Q: The target is a tetratricopeptide repeat (TPR)-like superfamily protein from Actinidia, possibly just one domain, and the binder is a 90-residue minibinder.

Target: MGFDSYIHVSNALISMYCKCGDVKEALYMFKNMHIKDPVTWNSMIAGYAQHGLALEAIDLFEEMTKQKKPETETITYLGVLSSCRHACFVQQGLFYFNSMAEYGLEPELDHYSCIVDLLGRAGDLEKARDFIRKLPNSPNGVIWGSLLSSCRVHENVWIRIEASNV

Starting binder: GGYSAREARADARRVRRIMRLYRQAFRLLIRYDRDGGLSDRQLRALLRVVARIRNLVGASEFARTDPLLRASARFADALRAFIDDVRRRQ

Structure prediction before any mutation:
């Protein structure tokens, strides 16, 4: 195809429209691109997520994964997980997080933080505790800070005690 | 010095003009995708877009630090590379 420069400049345009709040214009460009690369998909999904359009971000992610050779990346999942967190979609968030392994992707601290925040906001504090205990090695203060914030919403003394032990 | 209200208003005007230029580039990029090429007249129109964005960014003393102006400079560079690539292929 030889369209690498076209894809690159078009991706930059999508990102700029999203940053300026022109999500509809970004989507129009996205839809008119016959060839898309992972940055194209990530930019549009991130644009939806940044504007609180959680269902649209999730729908677009689902469309991306139906491609013949979907090239999902850790950043793609962050956009989807943050959308699930925004919409409080607990089961979908857990499903997408667990599916990262199917693509050979190792979750990063931001992915873990999204799930902890999601579970805490939903009041699933036992699941949040179990999830935190499965974290690799030493959970950082960002993850525990997110859980402590959720504890204030739910007033669960047990989770606050667990968070402070880290 | 500091970043004054006058300078902020001037940069806001520059950004609005840059967004109009993005629209011009947008329309021609859509046409390129659909048609598989651009005429010499259309490529010259894109070169004018690059030049105008660079001029607007260059007029601001805060172009190096303002995230939107920096992104506009990067877009202009990407658009210029696209134009050069199209000319070589056509």
């Amino acid at each position: 195809m030889g369209f690498d420069s076209y894809i690159h400049v078009s991706n930059a345009l999508i990102s700029m429209y999203c940053k300026c709040g022109d999500v509809k214009e970004a989507l129009y460009m996205f839809k008119n691109m016959h060839i898309k690369d992972p940055v194209t998909w990530n930019s549009m999904i991130a644009g939806y997520a940044q504007h609180g359009l959680a269902l649209e971000a999730i729908d677009l992610f689902e469309e991306m994964t139906k491609q013949k050779k979907p090239e999902t990346e850790t950043i793609t999942y962050l956009g989807v997980l943050s959308s699930c967190r925004h919409a409080c979609f607990v089961q979908q968030g857990l499903f997408y997080f667990n599916s990262m392994a199917e693509y050979g992707l190792e979750p990063e601290l931001d992915h873990y933080s999204c799930i902890v925040d999601l579970l805490g906001r939903a009041g699933d504090l036992e699941k949040a505790r179990d999830f935190i205990r499965k974290l690799p090695n030493s959970p950082n203060g960002v993850i525990w800070g997110s859980l402590l914030s959720s504890c204030r919403v739910h007033e669960n003394v047990w989770i606050r005690i667990e968070a402070s032990n880290v | 010095g500091g970043y004054s209200a006058r300078e902020a208003r001037a940069d806001a005007r520059r950004v609005r003009r840059i967004m109009r230029l993005y629209r011009q580039a947008f329309r021609l990029l859509i046409r390129y995708d659909r048609d598989g090429g651009l005429s010499d007249r259309q490529l010259r129109a894109l070169l004018r877009v690059v030049a105008r964005i660079r001029n607007l960014v260059g007029a601001s003393e805060f172009a190096r630090t303002d995230p939107l102006l920096r992104a506009s400079a990067r877009f202009a560079d990407a658009l210029r590379a696209f134009i050069d690539d199209v000319r070589r292929r056509q």

How does this design sit on the target?

A: Every structure and binding outcome here is computed, with nothing measured. The binder uses helices 1 and 3. Along helix 1, M19, Y22, F26 and I30 cover a largely hydrophobic target surface formed by L13, M16, Y17, C20, Y28, M29 and N32. Binder R23 forms a salt bridge with target E25, while binder L29, Y32 and D33 gather around target Y6. On helix 3, F75, A78, L79 and F82 surround target V9, flanked by binder L68 at target M16 and binder D85 at target S5.

Q: Take that as the baseline, to be replaced whenever a mutant improves on it. How does the binder's R34V mutant compare?

A: It is predicted to bind far more weakly. Binder R34, on helix 1, has no consistent contact with the target, yet with valine there the binder cannot be reliably placed. The contacts don't explain this. Valine's poor fit to helices might disturb the neighbouring binder residues Y32 and D33.

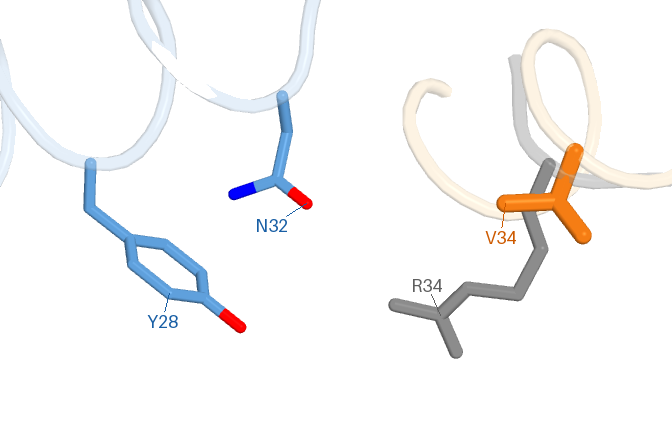
R34V beside target Y28 and N32, with the old side chain gray, the new one orange and the target residues blue. Throughout, dashed lines are the polar contacts of just the one model drawn; the discussion ignores those that don't recur across predictions.

Q: Tell me plainly whether F82L helps or harms binding.

A: It harms predicted binding severely. On binder helix 3, F82 lies against target S5, Y6 and V9, and the leucine mutant has no dependable bound arrangement. Leucine is hydrophobic too, but probably lacks the breadth to span that patch as the ring does.

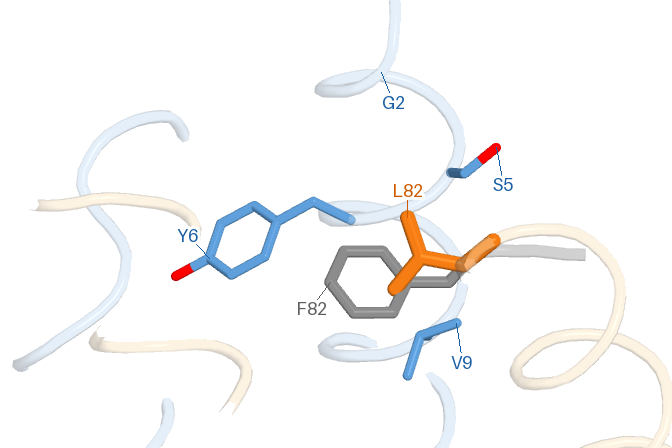
F82L with target G2, S5, Y6 and V9.

Q: Would I30N make a stronger or weaker binder?

A: A much weaker one, by the prediction. I30 on binder helix 1 rests against target M29 and N32, and with asparagine the binder's placement becomes uncertain. A polar amide is likely a poor partner for the target's methionine.

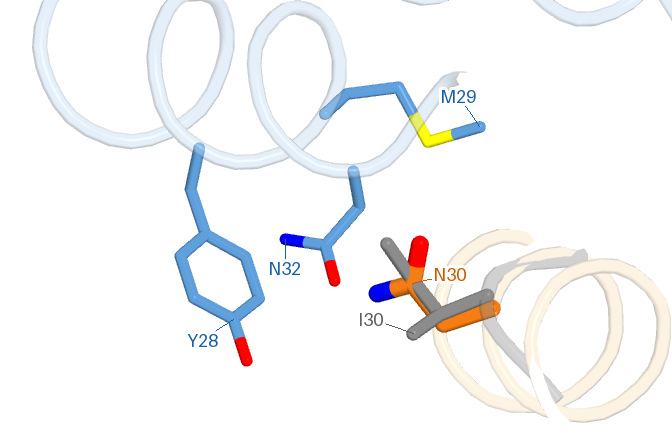
I30N, overlaid on the baseline's pose, with target Y28, M29 and N32.

Q: Would D85T be a gain or a loss?

A: A predicted loss. D85 on binder helix 3 touches target S5 and hydrogen-bonds to it. Threonine meets target M1 instead, and elsewhere binder F26 loses contact with target Y17. Although polar, threonine branches close to the backbone and may be poorly shaped to reach the serine.

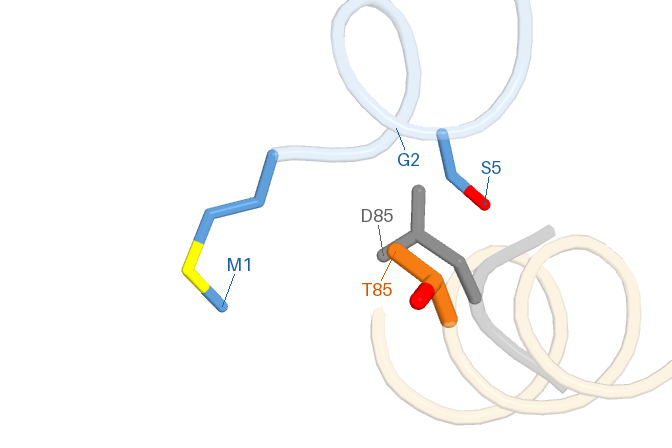
D85T with target M1, G2 and S5.

Q: Is L79E expected to increase affinity?

A: No, a large decrease is expected. L79 belongs to the helix 3 cluster around target V9, and the glutamate mutant yields no trustworthy complex. Burying a carboxylate beside valine would strip away its water without supplying a polar partner, which plausibly accounts for the drop.

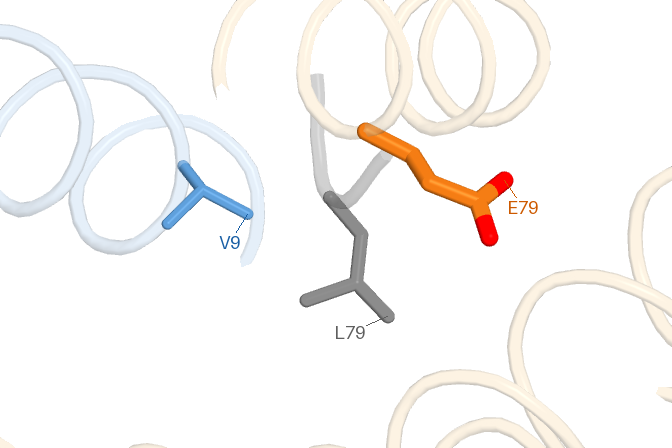
L79E, overlaid on the baseline's pose, with target V9.

Q: Any binding benefit from Y32I?

A: None, it is a serious predicted liability. The ring of Y32 on binder helix 1 meets the target aromatics F3 and Y6. With isoleucine, no convincing docking emerges, perhaps because a short, branched side chain cannot replace that flat aromatic surface.

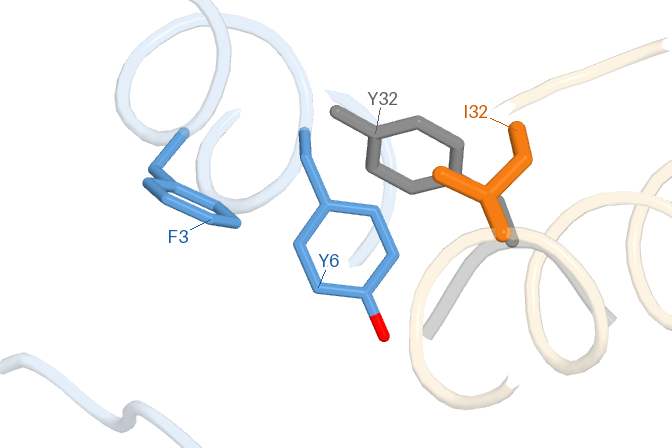
Y32I with target F3 and Y6.

Q: How does L68R bind compared with the baseline, which is still the starting design?

A: It is predicted to bind more tightly, and becomes the new baseline. L68 on binder helix 3 sits against target M16, whereas arginine only grazes it. No new salt bridge or hydrogen bond appears, so the contacts leave the gain unexplained. This may be a partly exposed site that prefers a polar side chain.

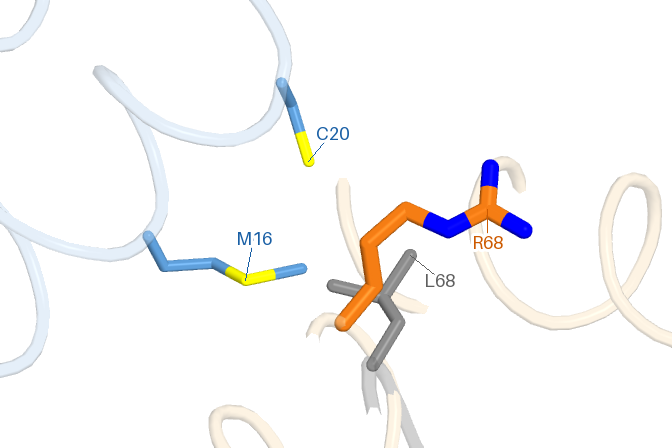
L68R with target M16 and C20.

Q: With L68R in place, does D33L help or harm?

A: It does great harm to modelled binding. D33 on binder helix 1 touches and hydrogen-bonds to target Y6 and H34, and also bonds to the histidine's backbone. Leucine retains only a nonpolar contact with target Y6, and binder I30 comes away from target M29. The hydrogen bonds, which leucine's side chain cannot make, probably anchor this end of the helix.

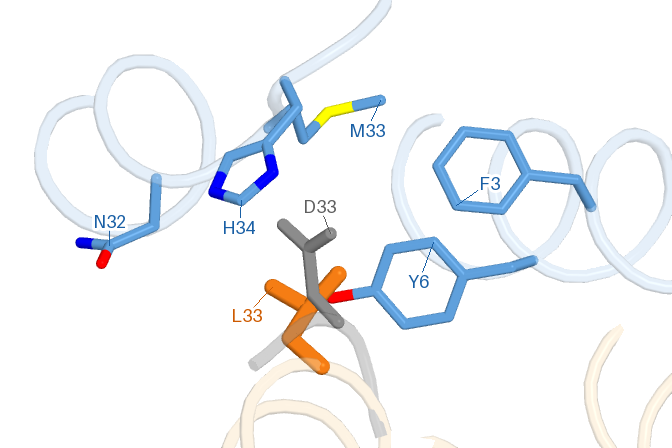
D33L with target F3, Y6, N32, M33 and H34.

Q: Would you call D85L a stronger or weaker binder?

A: Far weaker, as predicted. The binder gives up the aspartate that bonds to target S5 and no longer settles into a clear position. Together with the threonine result, this suggests that the spot beside the serine is particular about shape and unfriendly to a hydrophobic group.

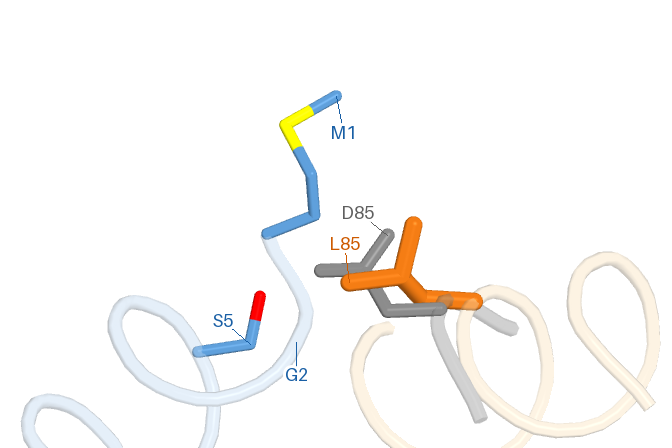
D85L with target M1, G2 and S5.

Q: Is R68Q a gain or a loss?

A: Neither one: predicted binding is about the same, and the baseline keeps R68. Arginine brushes target M16, while glutamine lightly contacts target M16, K19 and C20. A positive charge therefore seems unnecessary, which fits a more general preference for polarity here.

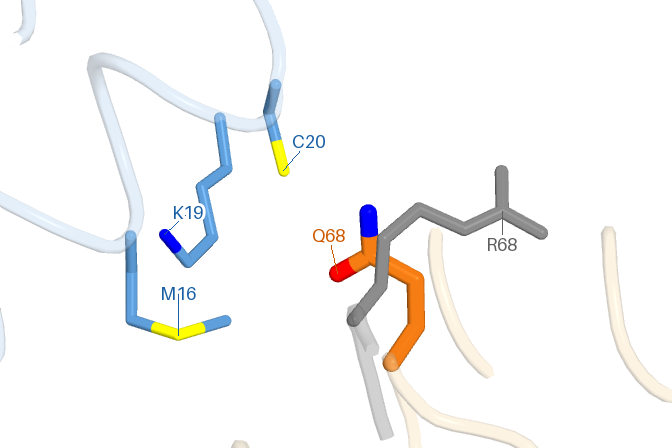
R68Q with target M16, K19 and C20.

Q: Should L79I be expected to raise affinity?

A: No, a decrease is expected. Both side chains contact target V9, so no lost partner explains it. Isoleucine branches nearer the backbone and may fit the helix or the cluster less comfortably. The penalty is milder than for glutamate, suggesting that hydrophobicity matters most and shape refines the fit.

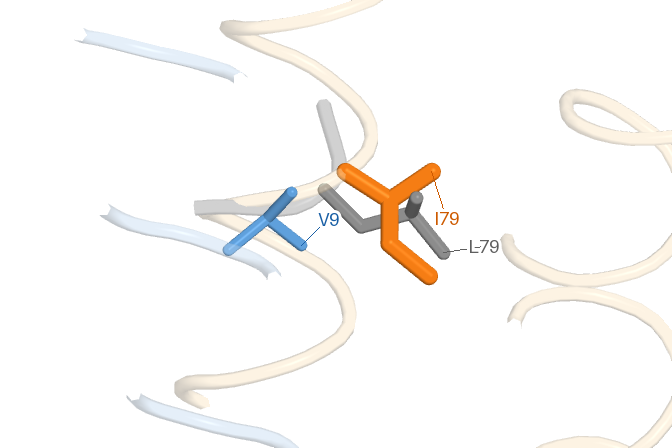
L79I with target V9.

Q: Any benefit from I30N now that the baseline carries L68R?

A: None, it remains a major predicted liability. Isoleucine's contacts with target M29 and N32 disappear, and asparagine forms no lasting ones of its own. Binder Y22 picks up target Y17, which evidently does not compensate. The same result in both backgrounds supports a need for a hydrophobic side chain here.

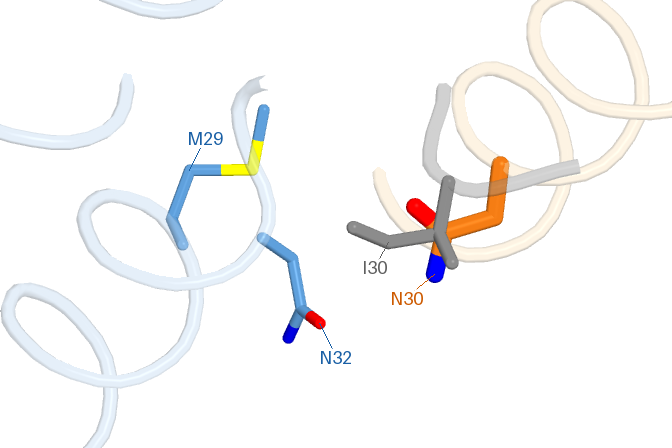
I30N with target M29 and N32.

Q: Describe how Y32R binds relative to the baseline.

A: It binds much more weakly in the prediction. In this baseline, binder Y32 leans on target Y6, whereas arginine merely skims target G2, F3 and Y6. Target Y17 gains a backbone hydrogen bond with binder M19 and a contact with binder Y22, but binder I30 loses target M29. Since isoleucine also fares badly, neither length nor hydrophobicity alone seems to replace the ring.

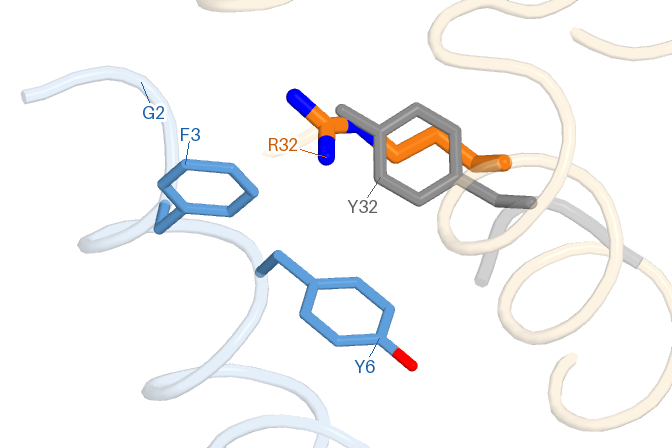
Y32R with target G2, F3 and Y6.

Q: Plainly, does F26M help or harm?

A: It helps predicted binding greatly, so the baseline becomes L68R+F26M. Methionine, in the middle of helix 1's binding face, meets the same target residues as phenylalanine: L13, Y28 and M29. The gains appear around it. Binder R23 adds a backbone hydrogen bond with target Y17, binder I30 reaches target Y28, and binder D33 reaches target M33. A slimmer, flexible side chain may fill the same hollow while letting the whole helix seat more closely.

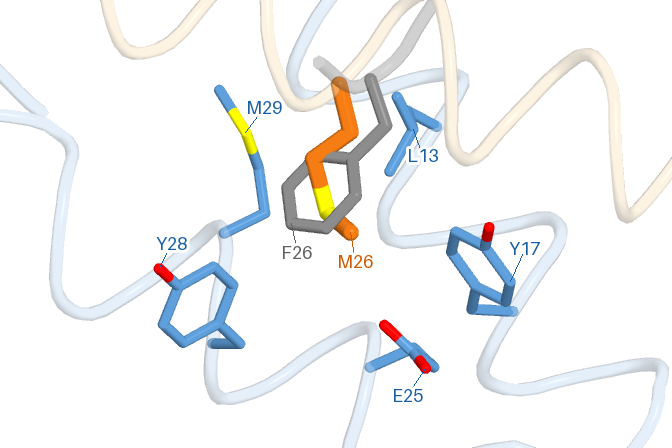
F26M with target L13, Y17, E25, Y28 and M29.

Q: Would adding D85N give a stronger or weaker binder?

A: Neither; its predicted binding is comparable, and D85 stays. Asparagine remains against target S5 without the hydrogen bond, and binder Y32 gains a contact with target F3. So neither the charge nor that bond looks essential. Unlike threonine and leucine, asparagine keeps both aspartate's shape and its polar character, which may be what counts.

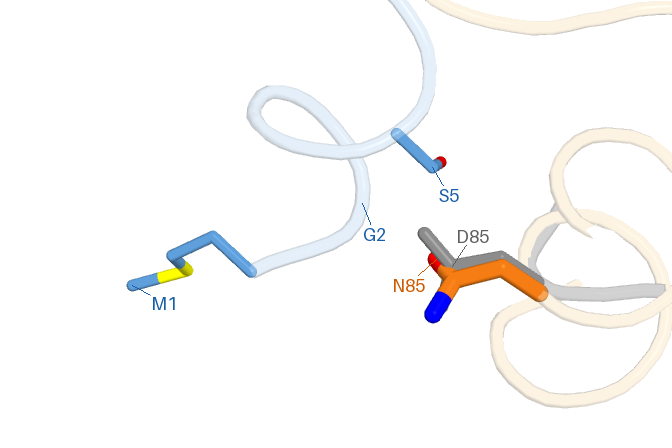
D85N with target M1, G2 and S5.

Q: Would F82D be a gain or a loss for binding?

A: A heavy predicted loss. The binder ring spanning target S5, Y6 and V9 gives way to a small charged group, and the complex becomes poorly defined. As leucine also falls far short, the site appears to need a large aromatic surface.

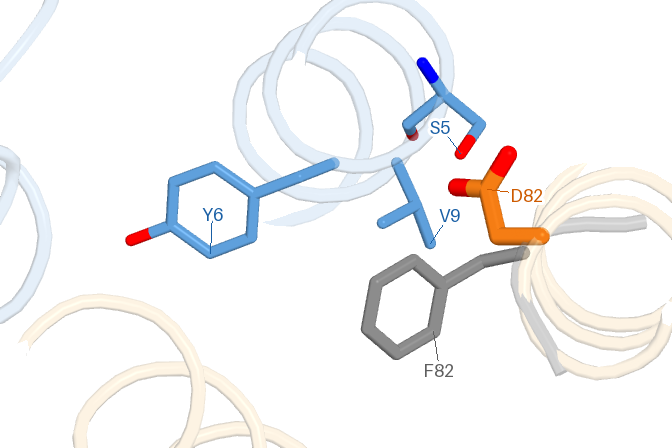
F82D, overlaid on the baseline's pose, with target S5, Y6 and V9.

Q: Is higher affinity expected from Y32W?

A: No, little change is expected, and the baseline keeps Y32. Tryptophan holds the contact with target Y6 and adds target F3. Meanwhile, binder D33 loses target M33, and binder R74 comes near the like-charged target K19, so the effects may cancel. Set beside isoleucine and arginine, this points to an aromatic ring as the useful feature.

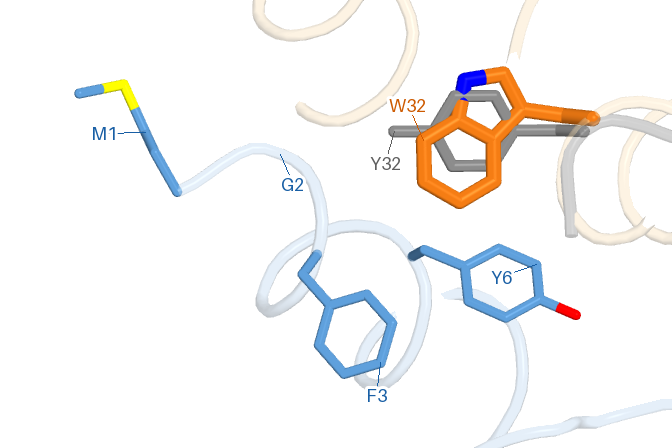
Y32W with target M1, G2, F3 and Y6.

Q: Does F75S bring any binding benefit?

A: No predicted benefit and no real harm, so F75 stays. On binder helix 3, its ring covers target V9, A12 and L13, while serine instead hydrogen-bonds to the backbone of target A12. Binder V15 and R68 gain contact with target C20, and binder R23 presses against target E25. In exchange, binder M19, M26 and I30 lose target M16, L13 and M29, respectively. The interface seems to readjust enough to offset the missing ring.

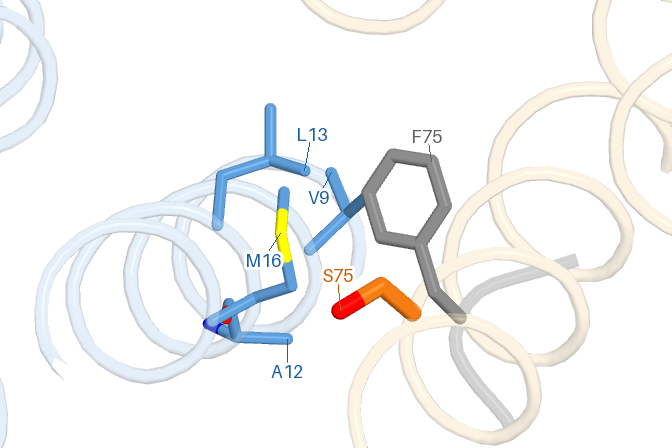
F75S with target V9, A12, L13 and M16.

Q: Which design ranks best overall?

A: L68R+F26M, which has a confidently modelled interface and is predicted to bind far better than the starting design.

Its sequence: GGYSAREARADARRVRRIMRLYRQAMRLLIRYDRDGGLSDRQLRALLRVVARIRNLVGASEFARTDPRLRASARFADALRAFIDDVRRRQ

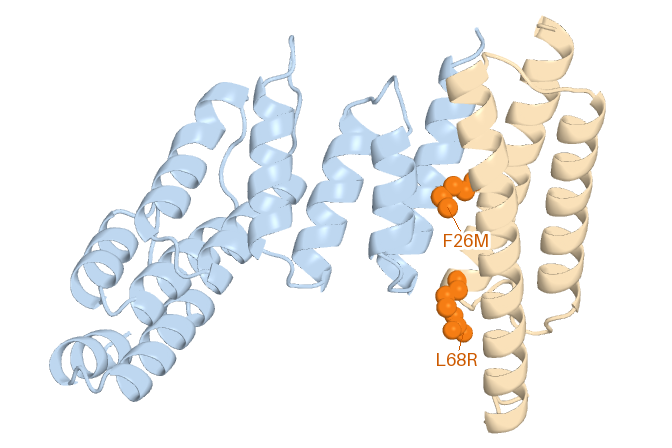
The whole final complex, with the target pale blue, the binder pale orange and the side chains changed by L68R+F26M as orange spheres.

Q: What does this target want from a binder?

A: The predictions favor a well-fitted hydrophobic face with polar anchors. On binder helix 1, they prefer methionine to phenylalanine at 26, against target L13, Y28 and M29. They also favor isoleucine at 30 beside target M29, tyrosine or tryptophan at 32 beside target Y6, and aspartate at 33 to hydrogen-bond with target Y6 and H34.

On binder helix 3, they favor leucine at 79 and phenylalanine at 82 around target V9, aspartate or asparagine at 85 beside target S5, and arginine or glutamine at 68. Binder position 75 accepts either phenylalanine or serine.

The predictions argue against making binder positions 30, 79 or 82 polar or charged, putting leucine at 33 or 85, and removing the rings at 32 or 82. Even L79I and D85T carry a predicted cost, and R34V warns that a residue with no stable target contact may still be unsafe to change.